# Design review: a nanobody against a Desulfolutivibrio Fido domain protein

The target, a Fido domain-containing protein from Desulfolutivibrio, or possibly one domain of it: MDTPFECVTLAEIVEANRRLITRFGGRHALMQPGSLEHALARVHGVIPGDPDLPTTTAKAAFLCLRLAQGHFFFDGNKRTAFWTCKATLHLNGFNLSLDTGDVVGRMVSMALKEMDVAAVECWLLTGLTRR

The starting binder, a 125-residue nanobody: EVQLVESGGGLVQPGGSLRLSCAASGFRRFFPNMAWFRQAPGKEREGVSGISDDGSSTYYADSVKGRFTISSDNAKNTVYLQMNSLRPEDTAVYYCARDDLGDGRLYRQSTYDYWGKGTLVTVSS

Folding the sequences together gives this model.
């Protein structure tokens, strides 16, 4: 029934940032590699004592929020965050269809610390379908 | 091994129809955004049509709007281009390309990370 959770890798996230920077401008630099590694370890459930992320969508929401807020990269954090979330959901058998204007506004809200993981998950669920 | 394989090209008379297919294999489990490009003899490669990874958004170059329809079958990892009302100026090698960073819109060819080998479409009497 359940397949194991799959996530995009650190290398894939870094490469996505590089390509997004090439397309939209800015500077490609991974400023906080340890923080990115920690966020990935968290969604794989290998960090004792951390709060539970019980669903695939909760894990994707957490990654989206952490990458949008955490300044892991010099530039492109919001775009990289949304890509990471969408790509991870795709790996787990989901499609995500959200209005482009709504995505822009929500990513800004995350970066401004106006959303928590639960709010991000609820938002993702409005556009989520099985593939 | 990651592959994009186009098929369905051929010779057709003006006003005719062809359906191109692009089958993707070897990618990780997600279906990326896809586009069709074409290159006519002596011309630069140009975008023809694009589709978002969930199939919900489609985009067309002005020269093909109303005549071409892009679609996808995510279960088969395949993208299609239905070409109707074909004209001699549609003669070109048609390529499919992947862009998992995009939203299905047509971008410069340098933004696409994988390309097929192409399939030839000839529209001639």
């Amino acid at each position: 029934m359940d397949t194991p959770f799959e996530c995009v890798t650190l290398a894939e996230i870094v490469e996505a940032n590089r390509r997004l920077i090439t397309r939209f401008g800015g500077r490609h630099a991974l400023m906080q590699p340890g923080s990115l590694e920690h966020a990935l370890a968290r969604v794989h459930g290998v960090i004792p004592g951390d709060p539970d992320l019980p669903t695939t969508t909760a894990k994707a929401a957490f990654l989206c929020l952490r990458l949008a807020q955490g300044h892991f990269f010099f530039d492109g954090n919001k775009r990289t965050a949304f890509w990471t979330c969408k790509a991870t959901l795709h790996l787990n058998g989901f499609n995500l269809s959200l209005d482009t204007g709504d995505v822009v506004g929500r990513m800004v809200s995350m970066a401004l610390k106006e959303m928590d993981v639960a709010a991000v998950e609820c938002w993702l669920l409005t556009g989520l379908t099985r593939r | 091994e990651v592959q994009l394989v186009e098929s369905g090209g051929g010779l057709v008379q003006p006003g005719g129809s062809l359906r191109l297919s692009c089958a993707a294999s070897g990618f990780r489990r997600f279906f990326p955004n896809m586009a069709w490009f074409r290159q006519a003899p002596g011309k630069e490669r140009e975008g023809v049509s694009g589709i978002s990874d969930d199939g919900s958004s489609t985009y067309y170059a002005d020269s093909v709007k109303g005549r071409f329809t892009i679609s996808s079958d995510n279960a088969k990892n395949t993208v299609y281009l239905q070409m109707n009302s074909l004209r001699p100026e549609d003669t070109a090698v048609y390529y499919c390309a992947r862009d998992d960073l995009g939203d299905g819109r047509l971008y410069r060819q340098s933004t696409y990370d994988y390309w097929g080998k192409g399939t030839l479409v000839t529209v001639s009497s």

The site is largely helical. One stretch of the target presents Glu12, Ala16, Arg19, Leu20, Arg23 and Phe24, and another presents Trp83, Lys86, Ala87, His90 and Leu91. The starting binder brings CDR3 to Arg19 and Arg23, CDR1 to Leu91 and the target's N-terminal region, and CDR2 to Lys86, His90, Asn95 and Ser97.

Every structure and every verdict on binding here comes from computation, not from experiment. Each variant carries one or two swaps in the binder and is compared with the template, the best design up to that point. Residues are numbered sequentially along each chain, not by an antibody scheme.

## Across the three CDRs

Ser56Gln+Asp100Glu has a neutral predicted effect. Binder position 56, in CDR2, only grazes the target's Ser97 with either side chain. In CDR3, Glu100 keeps the salt bridge to target Arg19 and the backbone hydrogen bond to target Trp83, so a slightly longer acid appears to fit. The template stays as it is.

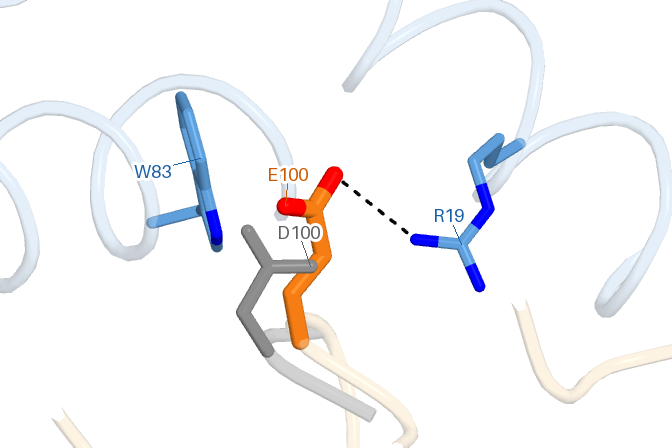
Asp100Glu beside target Arg19 and Trp83, with the old side chain in gray, the new one in orange and target residues in blue. The close-ups each come from a single predicted structure, whose polar contacts are dashed; the text counts only contacts that most of the models share.

The predicted effect of Phe30Ile+Asp54Gly is negative, and the variant cannot be placed reliably on the target. In the template, Phe30 of CDR1 rests against target Leu91, while Asp54 of CDR2 touches target Asn95 and hydrogen bonds to Ser97. A smaller hydrophobic group and a missing polar side chain could each be responsible. Neither swap is kept.

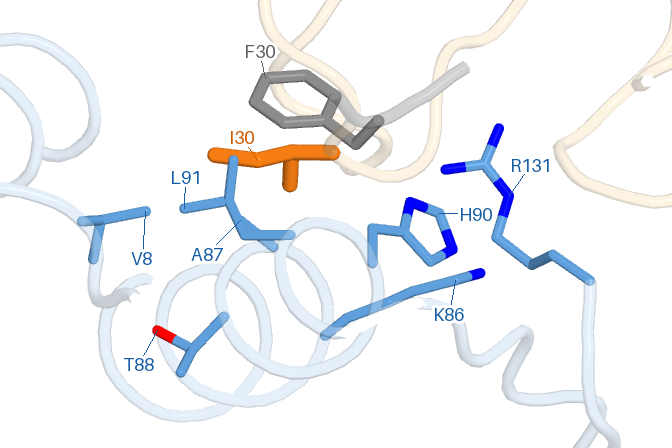
Phe30Ile, laid onto the earlier design's pose, with target residues including Val8, Ala87 and Leu91.

Met34Gly makes no appreciable predicted difference and is set aside. This CDR1 position has no steady target contact before or after. Nearby, binder Phe31 gains packing with target Arg131, while binder Leu101 loses it with Ala16 and Trp83.

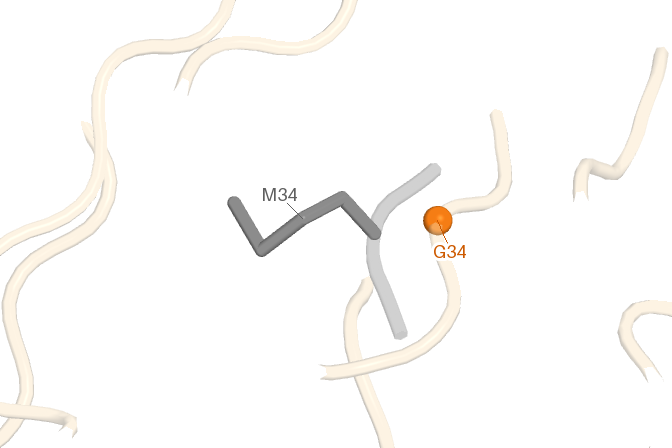
Met34Gly, with no target residue close enough to be drawn.

## CDR3 and the target's Arg19 and Arg23

For Asp100Met+Asp113Trp the predicted effect is negative, with no dependable pose. Both CDR3 aspartates form salt bridges with target Arg19 in the template, and neither replacement carries a charge. Lost charge pairing is a plausible cause, though the bulk of tryptophan may also matter. The template keeps both acids.

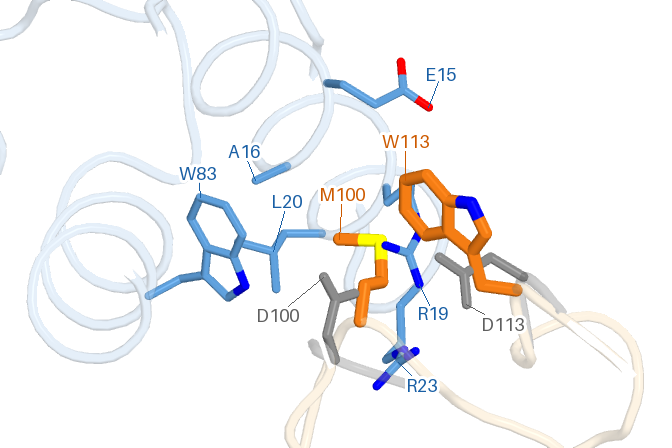
Asp113Trp+Asp100Met, laid onto the earlier design's pose, with target residues including Arg19, Arg23 and Trp83.

Gly104Glu has a strongly positive predicted effect and becomes the template. The CDR3 glycine makes no steady contact, and the glutamate only brushes target Thr100. The larger change is in CDR1, where binder Phe31 now packs against target Trp83, Lys86 and Ala87, while binder Asp53 gives up its packing with His90. The new side chain's own contact hardly explains the gain. Replacing a flexible glycine may restrain the loop and let the binder settle differently.

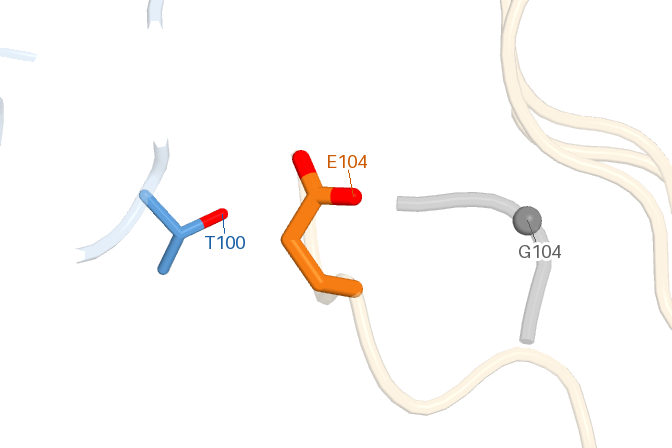
Gly104Glu near target Thr100, with the old binder laid onto the new pose.

With Asp103Gly+Thr111Asn, the predicted effect is negative and the pair is dropped. Binder Asp103 lies against target Arg23 and forms a salt bridge with it, whereas glycine scarcely reaches it. Binder Asn111 retains the backbone hydrogen bond to Arg23 and adds packing, but binder Arg105 loses contact with target Phe24. The missing acid is the likelier cause, although the swaps are not tested apart.

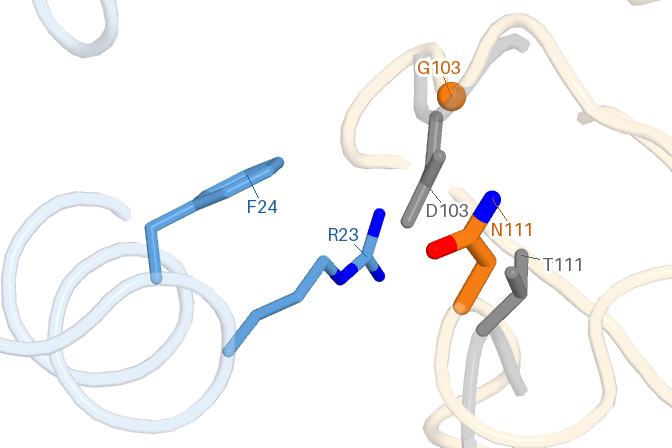
Asp103Gly+Thr111Asn beside target Arg23 and Phe24.

Tyr112Asn+Tyr114Phe is strongly negative in its predicted effect, yields no trustworthy pose and is discarded. In the template's CDR3, Tyr112 only skims target Arg23 and Tyr114 packs against Arg19. These modest contacts do not account for so large a loss. One of the tyrosines may help hold the loop in shape.

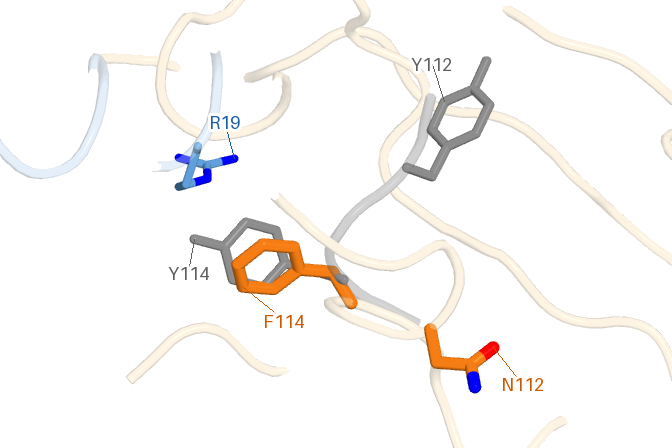
Tyr112Asn+Tyr114Phe, laid onto the earlier design's pose, near target Arg19.

The predicted effect of Glu104Lys+Asp113Glu is neutral, leaving the template unchanged. Binder Lys104 brushes target Thr100 just as the glutamate does. Binder Glu113 keeps the salt bridge to target Arg19 but not the one to Arg23, and some CDR3 packing is lost. Tolerance of a charge reversal at 104 suggests that the earlier gain owes more to replacing glycine than to adding negative charge.

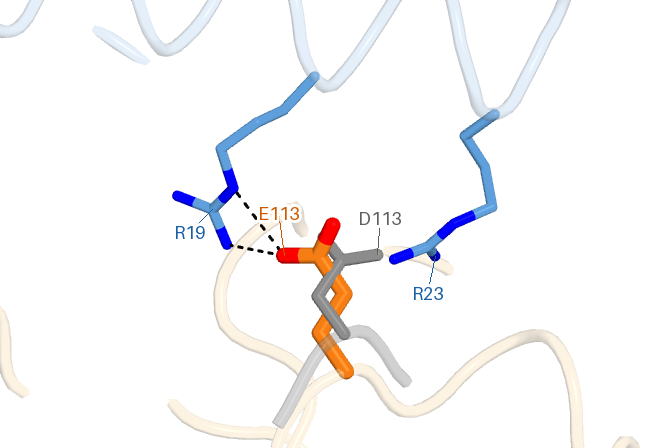
Asp113Glu beside target Arg19 and Arg23.

Asp99Tyr alone produces a large negative predicted effect and is not kept. This CDR3 position trades a salt bridge with target Arg23 for simple packing. Binder Leu101 and Asp103 also lose their contacts with Arg23, and Asp103 pairs with target Lys86 instead. The aromatic ring seems to disturb the whole arrangement around the arginine, and the contacts gained elsewhere do not compensate.

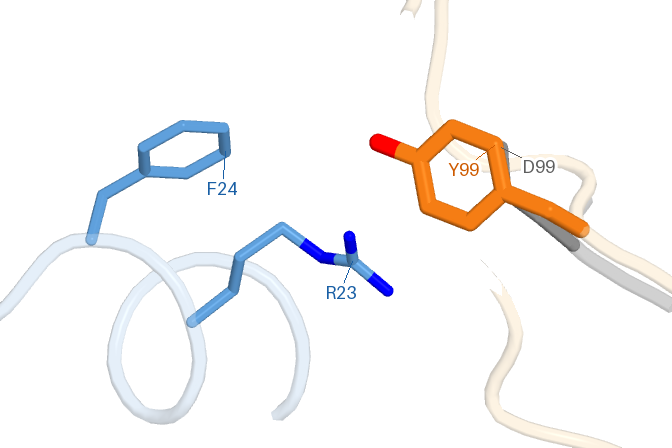
Asp99Tyr beside target Arg23 and Phe24.

## CDR1 and the surface around the target's His90

For Arg29Glu+Pro32Trp the predicted effect is positive, and this variant becomes the template. Binder Arg29 makes a backbone hydrogen bond to target His90 but sits close to the like-charged target Arg131. Glu29 touches His90, Leu91 and Arg131 only lightly, and binder position 32 has no steady contact in either form. In CDR2, Asp54 gains a hydrogen bond to target Asn95, while Asp53 loses its salt bridge to Lys86. Relief of charge repulsion is a reasonable explanation, but Trp32 could contribute by reshaping CDR1.

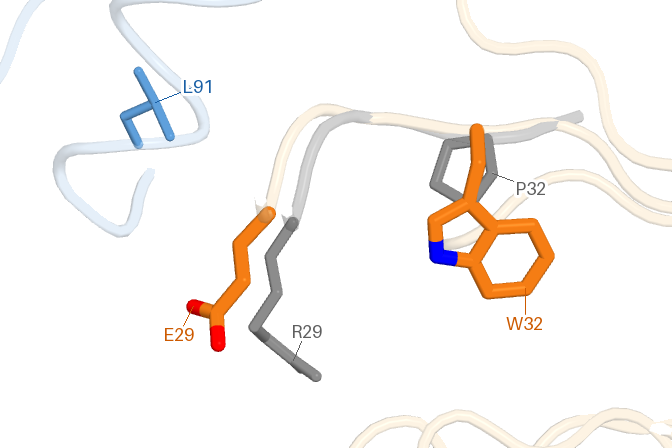
Arg29Glu+Pro32Trp near target Leu91.

Phe31Glu+Ser110Tyr comes out neutral in predicted effect and is not adopted. Binder Phe31 covers target Trp83, Lys86, Ala87 and His90. Glutamate keeps the packing with Lys86 and His90 and adds a salt bridge to the lysine, which may offset the lost hydrophobic contact. Position 110, in CDR3, stays at the fringe of target Arg23.

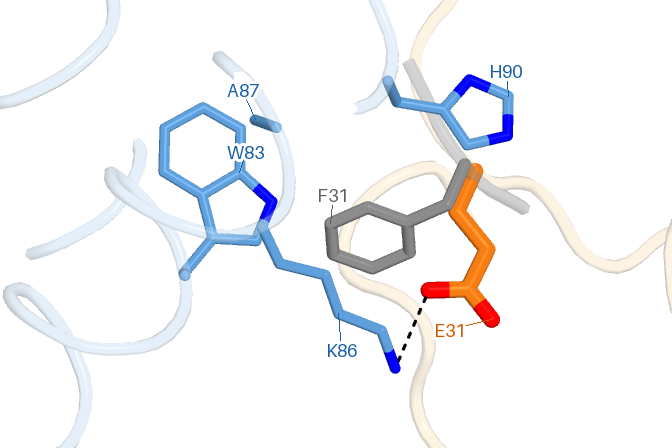
Phe31Glu beside target Trp83, Lys86, Ala87 and His90.

## CDR3 along the helix from the target's Ala16 to Arg23

The predicted effect of Leu101Tyr is strongly negative, so leucine stays. It nestles among target Ala16, Arg19, Leu20 and Arg23. Tyrosine reaches target Trp83 but loses Leu20, and the salt bridges from binder Asp100 to Arg19 and Asp103 to Arg23 both disappear. The longer, rigid ring probably fits this hydrophobic patch poorly and displaces the neighboring acids.

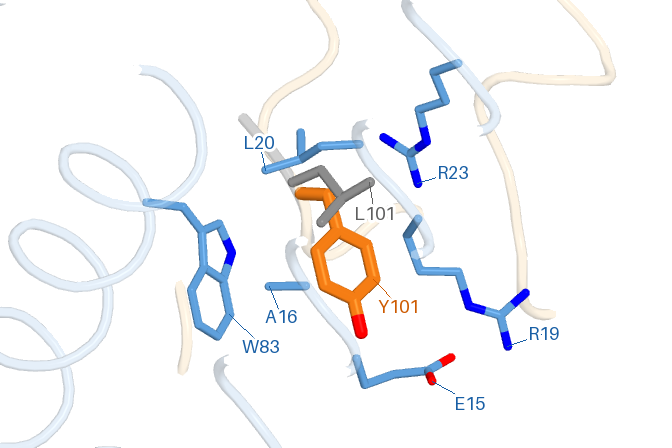
Leu101Tyr among target residues including Ala16, Arg19, Leu20, Arg23 and Trp83.

Asp100Gly also has a large negative predicted effect and is dropped. The backbone hydrogen bond to target Trp83 survives, but the salt bridge to Arg19 goes with the side chain. Since glutamate is tolerated at this binder position and the methionine-containing variant fares worse, the charge seems to matter. Glycine may loosen the loop as well.

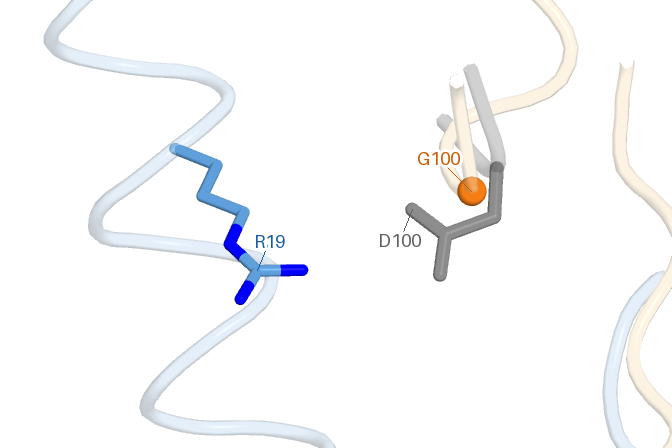
Asp100Gly beside target Arg19.

Ser110Lys+Asp113Ile gives a strongly negative predicted effect and is not carried forward. Binder Ile113 still packs against target Arg19 but cannot form the aspartate's salt bridges to Arg19 and Arg23. Binder Lys110 gains a backbone hydrogen bond to Arg23, yet brings positive charge toward it. Both swaps plausibly worsen the charge match, so the blame cannot be assigned to either alone.

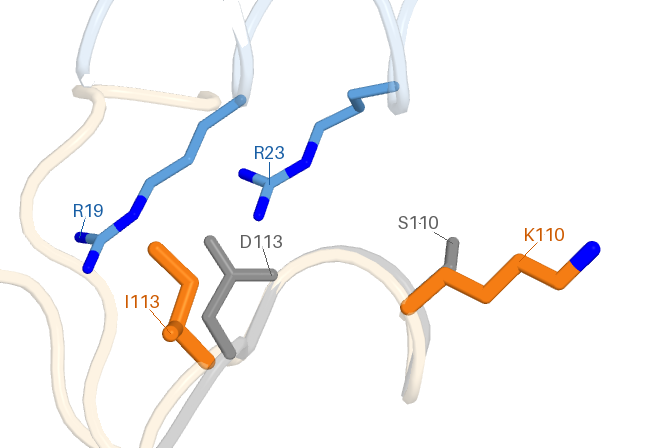
Asp113Ile+Ser110Lys beside target Arg19 and Arg23.

## CDR1 and the base of CDR3

Phe31Pro+Tyr114Phe has a positive predicted effect and becomes the template. Binder Pro31 keeps the packing with target Lys86, Ala87 and His90 but releases Trp83, which binder Leu101 now contacts. Binder Glu29 gains a salt bridge to target Arg131, and Phe114 rests against Arg19 as the tyrosine does. Proline may steady CDR1, though neither swap is isolated. Because Phe114 is accepted here, Tyr112Asn is the likelier cause of that earlier pair's loss, allowing for the different template.

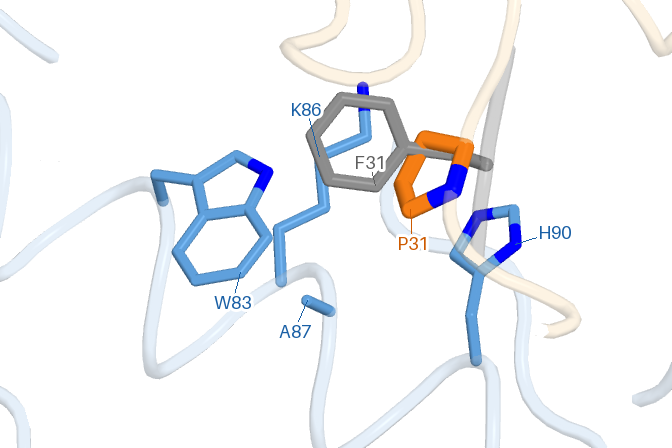
Phe31Pro beside target Trp83, Lys86, Ala87 and His90.

## The resulting complex

The best design overall: EVQLVESGGGLVQPGGSLRLSCAASGFREFPWNMAWFRQAPGKEREGVSGISDDGSSTYYADSVKGRFTISSDNAKNTVYLQMNSLRPEDTAVYYCARDDLGDERLYRQSTYDFWGKGTLVTVSS

It carries Arg29Glu+Phe31Pro+Pro32Trp+Gly104Glu+Tyr114Phe. Its predicted binding is far better than that of the starting nanobody, and its interface is modelled with confidence. CDR1 and CDR3 supply the steady contacts, including a hydrogen bond from binder Glu104 to target Thr100.

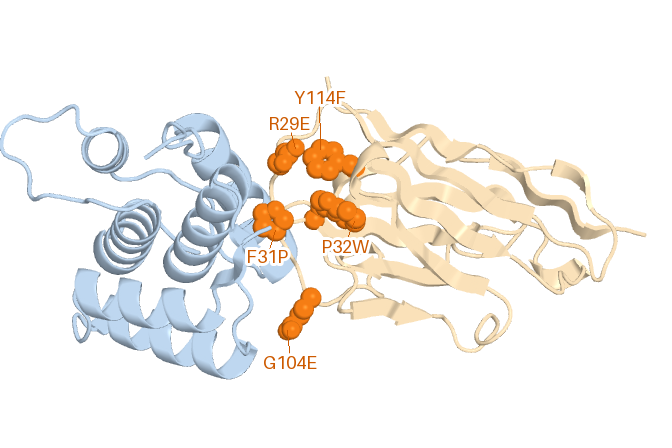
The whole final complex, with the target in pale blue, the binder in pale orange and the side chains that differ from the start as orange spheres.

## What the target wants from a binder

Above all, the predictions favor acids around the target's Arg19 and Arg23, supplied by binder positions 99, 100, 103 and 113. Single swaps support this at 99 and 100, and paired swaps at 103 and 113. Glutamate appears acceptable at 100 and 113. Within this cluster, position 101 favors leucine over tyrosine, against target Ala16, Leu20 and Trp83. Position 104 does better with a side chain than with glycine, apparently with either charge.

In CDR1, the favored arrangement pairs binder Arg28 with target Glu12 and seats Phe30 among target Val8, Trp83, Ala87 and Leu91. It also offers an acid at 29 to target Arg131. Position 31 is more permissive, and the best design has proline there, followed by Trp32.

The predictions argue against removing any of these CDR3 acids, putting tyrosine at 99 or 101, or bringing positive charge close to the target's arginines. Binder Phe30, Asp54 and Tyr112 are best retained until they are tested individually.